# An antibody Fv against a Burkholderiaceae coiled-coil protein

The starting design was an antibody Fv that had no well-defined position on its target, a t-SNARE coiled-coil homology domain-containing protein from Burkholderiaceae. Binding was never measured; all structures and outcomes here came from a structure prediction model.

Target: MGTAIADQDEQIDKIAHDTGAPADLVRVQYQETMRALSADASVHDYLSLFVTRRVLAAFRPRRAPQR

Starting design: VH: EVQLVESGGGLVQPGGSLRLSCAASGFTFSSSVMNWVRQAPGKGLEWVGEIEGSKDGYTTHYAESVKGRFTISRDDSKNSLYLQMNSLKTEDTAVYYCARWFLPKPSRRRRGENKSPWGQGTTVTVSS VL: DIVMTQTPLSLSVTPGQPASISCKSSQGLLLADGHIMLNWVLQKPGQSPQRLIYEASNRDSGVPDRFSGSGSGTDFTLKISRVEAEDVGVYYCMQSYLTPTFGQGTKLEIK

Binder residues are marked HC (heavy chain) or LC (light chain), and unmarked residues belong to the target. Numbering runs sequentially along each chain. Every variant was made from the best design so far and compared with it.

## The light-chain loops and CDR-H3

The first variant, LC Gly28Gln/Asp33His, changed two CDR-L1 residues whose contacts could not be assigned. After these swaps, the binder was predicted to hold the target more loosely than the starting design. Its placement remained uncertain, leaving no structural explanation.

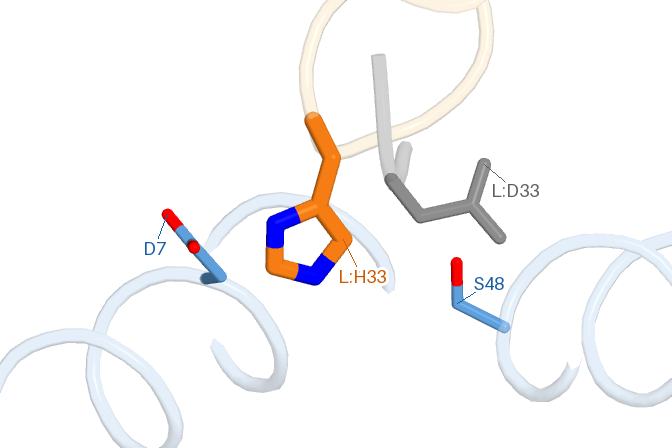
LC Asp33His near Asp7 and Ser48, with the old binder laid onto the new pose, the old side chain gray, the new one orange and target residues blue. Here and below, any dashes link polar atoms that lie close in one sampled model; only those that persist from model to model count as bonds in the text.

LC Asp33Leu/Pro100Trp put hydrophobic side chains into CDR-L1 and CDR-L3, again at sites without known partners. The computed outcome was a likely looser binder, which still found no definite position.

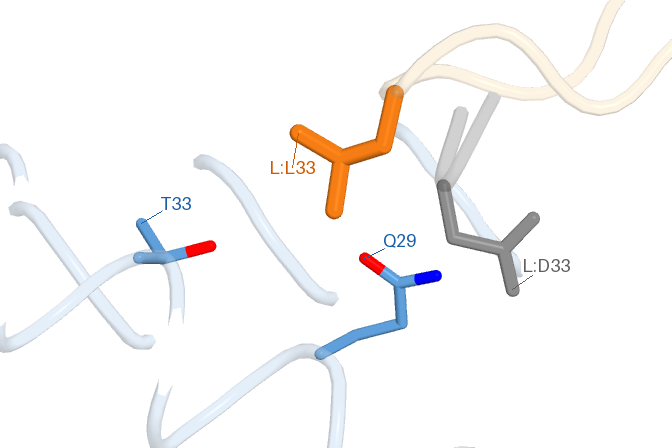
LC Asp33Leu with Gln29 and Thr33, the old binder laid onto the new pose.

HC Arg109Lys/LC Asp33Met kept a positive charge in CDR-H3 and removed the same CDR-L1 acid. Compared with the start, it was predicted to reduce affinity. No reliable contacts emerged, and the starting design was retained.

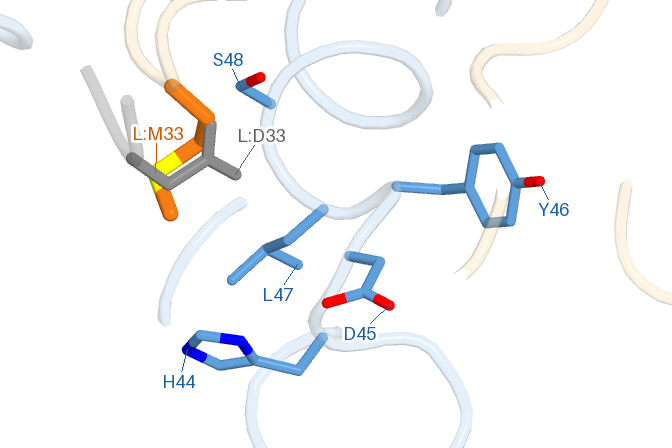
LC Asp33Met beside the target stretch from His44 to Ser48.

LC His35Lys/Ser96Ile replaced a CDR-L1 ring and a small polar CDR-L3 residue, neither with an assignable contact. The model estimated that the pair greatly boosted binding, and it became the best design so far. The Fv now had a defined position: LC Lys35 lay against Tyr46, and LC Ile96 made a backbone hydrogen bond to Arg53. Lysine's flexible hydrocarbon stem may suit the tyrosine ring, while branched isoleucine may steady its loop, but their contributions could not be separated.

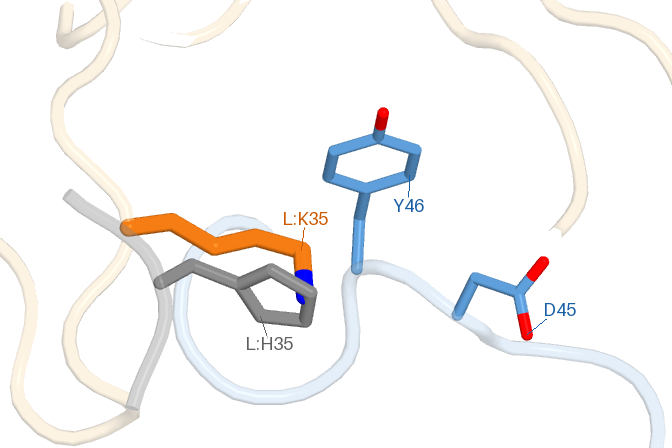
LC His35Lys beside Asp45 and Tyr46.

LC Leu31His/Asp33Asn altered a leucine resting on Ser48, Leu49 and Thr52, and an aspartate touching Ser48. The model's output was severely impaired binding, so the swaps were dropped. The Fv lost its defined position, possibly because polar histidine substituted poorly for leucine on this partly hydrophobic patch, although the missing charge could also have mattered.

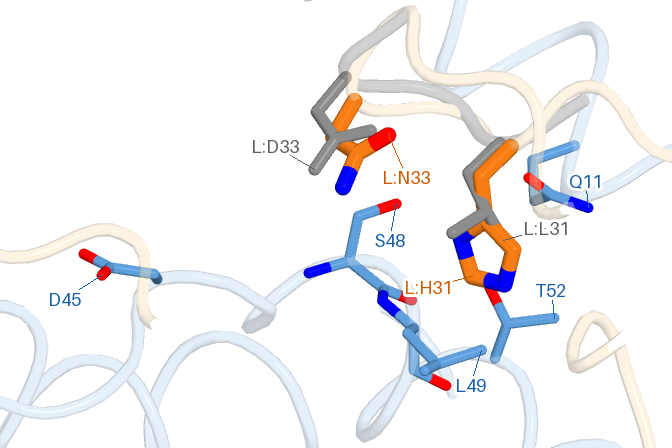
LC Leu31His/Asp33Asn laid onto the earlier design's pose, with Ser48, Leu49 and Thr52.

## The surface from Asp45 to Arg54

HC Thr59Gln/Phe102Leu changed a CDR-H2 threonine with no persistent contact and a CDR-H3 phenylalanine lying on Tyr46 and Leu49. With these swaps, the binder was expected to grip more tightly, and both were carried forward. HC Leu102 kept both partners and added Phe50, while HC Gln59 only grazed Arg54. The smaller leucine may have fitted the hydrophobic cluster better, helping to offset a lost salt bridge between HC Lys55 and Asp40.

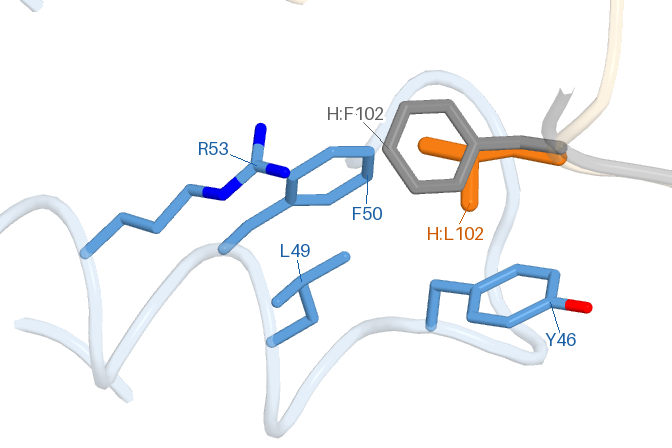
HC Phe102Leu among Tyr46, Leu49, Phe50 and Arg53.

HC Gln59Thr/LC Thr99Phe removed the glutamine grazing Arg54 and enlarged a CDR-L3 residue that had no regular partner. The prediction was a much looser binder, and neither swap was kept. Neither new residue engaged the target steadily. HC Glu52 gained packing on Phe50, but LC Leu31 lost Thr52, LC Met37 lost Leu49, and LC Tyr97 lost its backbone hydrogen bond to Arg53, suggesting an indirect cost along the light chain.

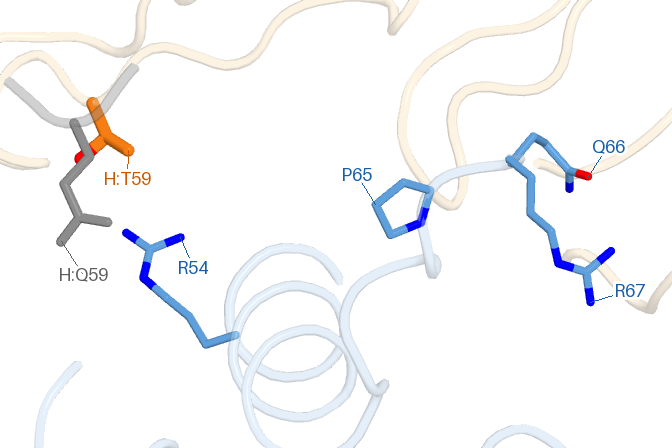
HC Gln59Thr with Arg54 and the target's Pro65 to Arg67.

HC Leu103Phe/LC Lys35His replaced a leucine brushing Asp45 and Tyr46, and the lysine lying on Tyr46. Relative to the best design so far, it was predicted to reduce affinity sharply and was set aside. HC Phe103 scarcely reached Tyr46, while LC His35 packed there and hydrogen-bonded to the Asp45 backbone. The Fv shifted, gaining CDR-H2 contacts with Phe50 and Arg54 but losing CDR-L1 contacts with Lys14 and Gln8, apparently a poor exchange.

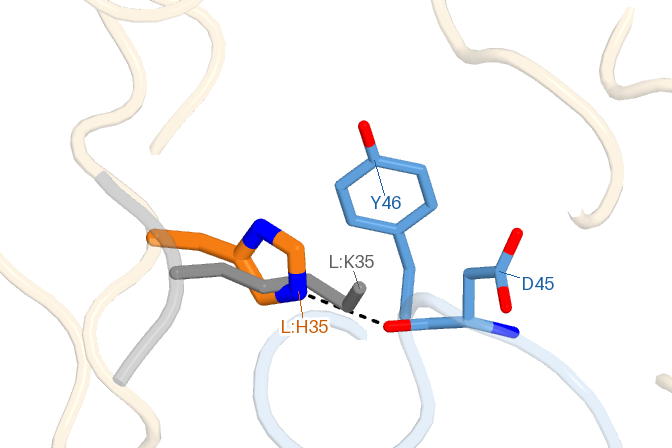
LC Lys35His beside Asp45 and Tyr46.

HC Glu50Arg/LC Leu31Gln changed the glutamate salt-bridged to Arg53 and the leucine covering Ser48, Leu49 and Thr52. The model estimated greatly diminished binding, and the variant was discarded. It could no longer be placed reliably. Repulsion between the arginines and loss of hydrophobic packing were both plausible causes.

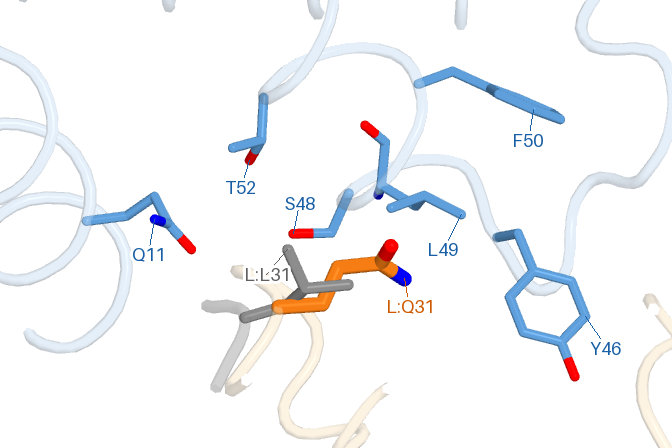
LC Leu31Gln laid onto the earlier design's pose, with Ser48, Leu49 and Thr52.

HC Glu50Gln/Pro104Lys neutralized the same partner of Arg53 and replaced a proline skimming Asp45. The calculation returned strongly impaired binding, and the best design so far stood. HC Gln50 made only marginal contact with Arg53, as did HC Lys104 with Tyr46. Glutamine resembles glutamate in size, which pointed to a need for the charge, though removing proline may also have loosened CDR-H3.

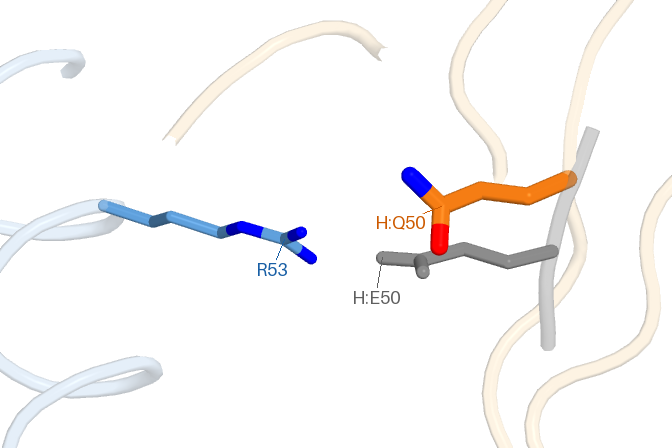
HC Glu50Gln beside Arg53.

HC Val33Gln/Gln59Trp exchanged a CDR-H1 valine resting on Phe50 and the glutamine at the edge of Arg54. Afterwards the modelled hold was looser, so the pair was not retained. HC Gln33 still met Phe50, HC Trp59 lay against Arg54, and CDR-H2 gained further contacts. However, LC Gln27 lost Lys14, and LC Tyr97 lost Thr52 and Arg53. Heavy-chain gains again seemed to come at the light chain's expense.

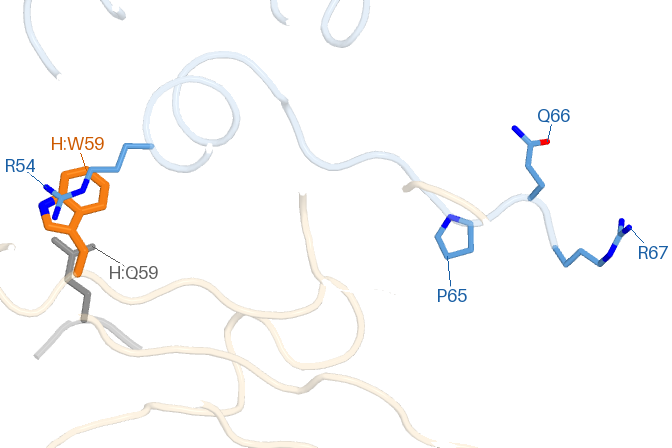
HC Gln59Trp with Arg54 and the target's Pro65 to Arg67.

## CDR-L3 and the surrounding loops

LC Leu98Asp/Thr99Phe changed two neighbours. The leucine touched Leu56 and made a backbone hydrogen bond to Arg53, whereas the threonine had no lasting contact. The computed outcome was a likely tighter binder, which became the best design so far. LC Asp98 preserved both contacts and added a salt bridge to Arg60, against which LC Phe99 also packed. LC Gly28 and LC Tyr97 gained contacts with Lys14. The same phenylalanine had found no partner in an earlier variant, so the aspartate may have helped position Arg60 against the ring.

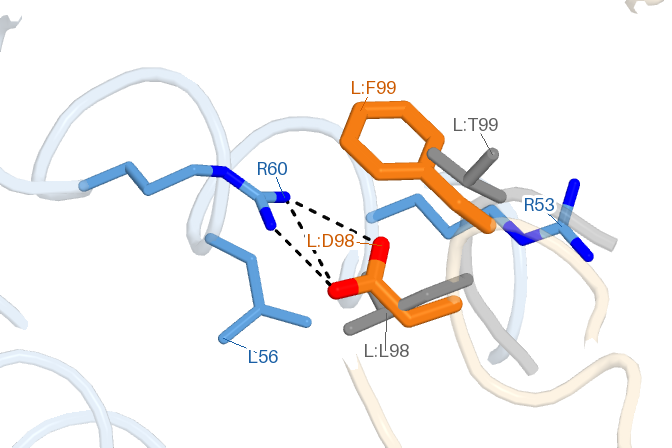
LC Leu98Asp/Thr99Phe with Arg53, Leu56 and Arg60.

LC Gly28Phe/Phe99Leu replaced the glycine, with its backbone hydrogen bond to Lys14, and the ring on Arg60. Against the new best design, it was predicted to lower affinity and went no further. LC Phe28 packed against Lys14 without the hydrogen bond, and LC Leu99 hardly reached Arg60, although HC Gln59 gained packing on Arg54. A flat ring probably covered Arg60 better, and glycine may have allowed a favorable backbone shape.

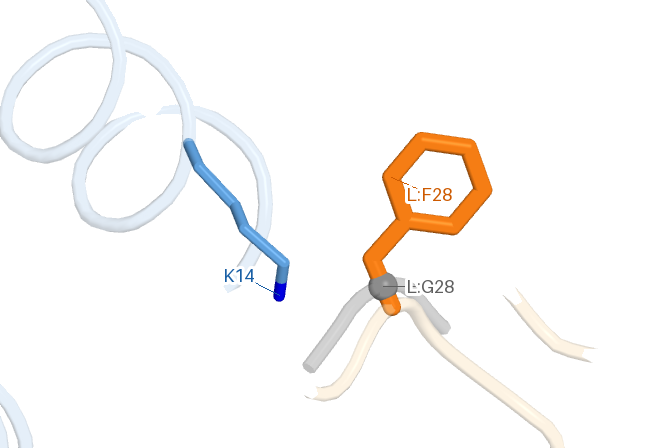
LC Gly28Phe beside Lys14.

LC Asp33Glu/Asp98Leu lengthened the acid touching Ser48 and removed the one paired with Arg60. By the model's estimate, binding diminished greatly, and both aspartates stayed. LC Glu33 added hydrogen bonds to Ser48, but LC Leu98 retained only its Leu56 contact. The Fv shifted, separating HC Glu64 from Arg63, HC Leu102 from Phe50, and LC Gly28 from Lys14. The local gains apparently could not repay these scattered losses.

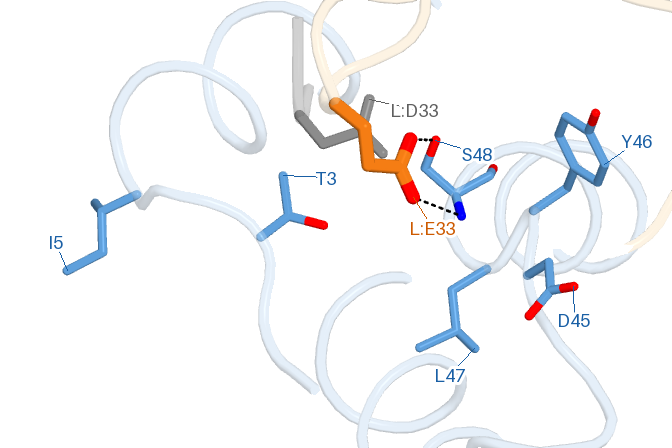
LC Asp33Glu with Thr3, Ile5 and Asp45 to Ser48.

HC Asp56Ile/LC Asp98Leu removed an aspartate hydrogen-bonded to the backbone and side chain of Ser42, along with the acid facing Arg60. The model indicated heavily impaired binding, and the variant was dropped. HC Ile56 instead met Val43 and Phe50 and made a backbone hydrogen bond to Arg54. LC Leu98 kept Arg53 and Leu56, but Arg60 lost both its salt bridge and its packing with LC Phe99. Extra hydrophobic contact seemed a poor substitute for these polar pairings.

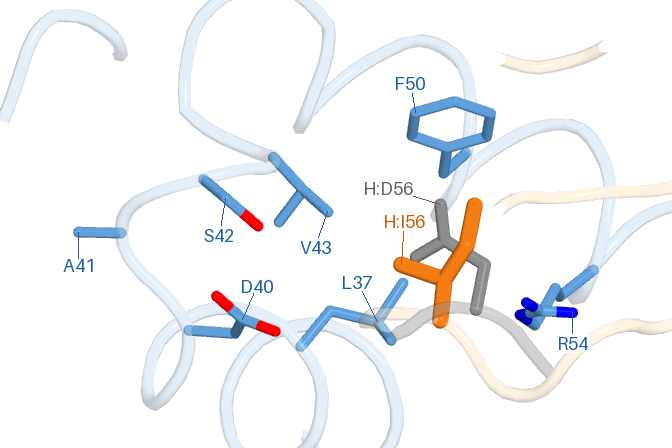
HC Asp56Ile with Ser42, Val43, Phe50 and Arg54.

## CDR-L1 and the helix around Lys14

LC Gln27Arg/Leu30Tyr changed a glutamine hydrogen-bonded to Lys14 and a leucine resting on Ala6. After these swaps, the binder was predicted to hold far more loosely, and neither was adopted. LC Arg27 formed a salt bridge with Asp18, and LC Tyr30 made a backbone hydrogen bond to Lys14. The cost may have arisen elsewhere, as HC Glu64 lost Arg63, LC Ala32 lost its packing on Gln11, and LC Asp98 lost its bond to Arg53.

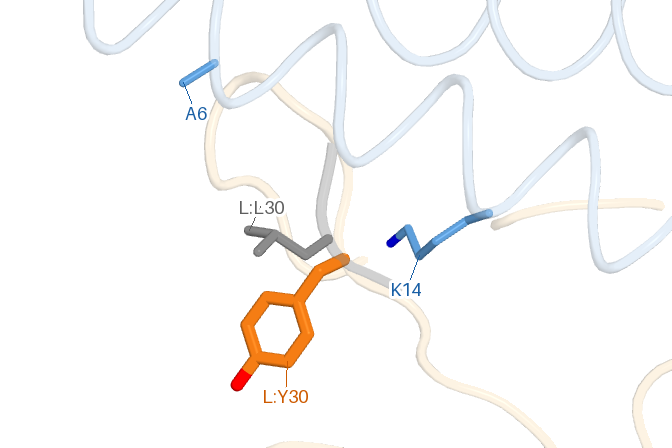
LC Leu30Tyr with Ala6 and Lys14.

HC Lys105Asp/LC Gln27Tyr replaced a lysine that met Asp45 through packing and a backbone hydrogen bond, and the glutamine bonded to Lys14. The prediction was a likely looser binder, leaving the best design unchanged. LC Tyr27 lay on Lys14 and Asp18 and hydrogen-bonded to the latter, but HC Asp105 only brushed Asp45. Like charges there, and between HC Asp56 and Asp40, may have contributed, as may lost packing of LC Tyr97 on Lys14 and LC Phe99 on Arg60.

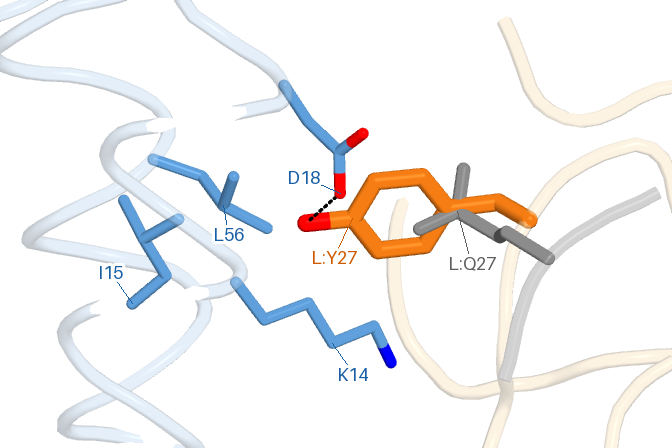
LC Gln27Tyr with Lys14, Ile15, Asp18 and Leu56.

## The interface as a whole

The best design overall carried HC Thr59Gln/Phe102Leu and LC His35Lys/Ser96Ile/Leu98Asp/Thr99Phe. It had a confidently modelled interface and was predicted to bind far better than the start.

Final design: VH: EVQLVESGGGLVQPGGSLRLSCAASGFTFSSSVMNWVRQAPGKGLEWVGEIEGSKDGYQTHYAESVKGRFTISRDDSKNSLYLQMNSLKTEDTAVYYCARWLLPKPSRRRRGENKSPWGQGTTVTVSS VL: DIVMTQTPLSLSVTPGQPASISCKSSQGLLLADGKIMLNWVLQKPGQSPQRLIYEASNRDSGVPDRFSGSGSGTDFTLKISRVEAEDVGVYYCMQIYDFPTFGQGTKLEIK

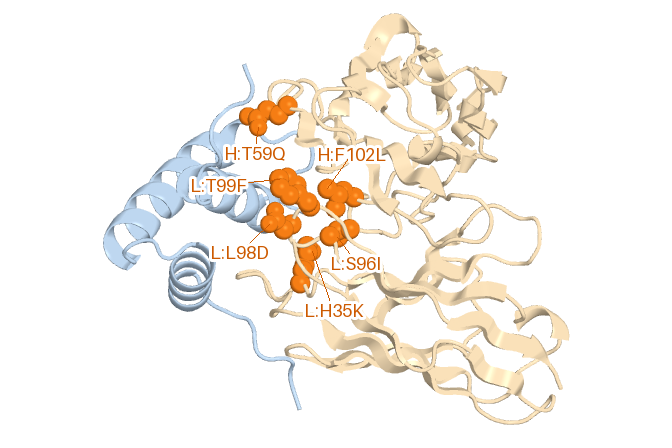
The final complex, with the target pale blue, the binder pale orange and side chains differing from the start as orange spheres.

Because swaps came in pairs, preferences at single positions remained inferences. Around Tyr46, Leu49, Phe50 and Thr52, the predictions favored aliphatic packing from HC Val33, HC Leu102, LC Leu31 and LC Met37, together with LC Lys35. Opposite the target's arginines they favored acids, chiefly HC Glu50 for Arg53 and LC Asp98 for Arg60, with aromatic LC Phe99 alongside. HC Glu52 and HC Glu64, never swapped, paired with Arg54 and Arg63. Hydrogen bonds completed the interface, linking LC Ile96, LC Tyr97 and LC Asp98 to Arg53, LC Gln27 and LC Gly28 to Lys14, HC Asp56 to Ser42, and HC Lys105 to Asp45.

The predictions disfavored variants that made LC Leu31 polar, removed the acids facing Arg53 or Arg60, placed an acid beside Asp45, or added bulk near Lys14. Every variant replacing LC Asp33 also fared worse. New local contacts were generally not favored when they displaced several established ones elsewhere.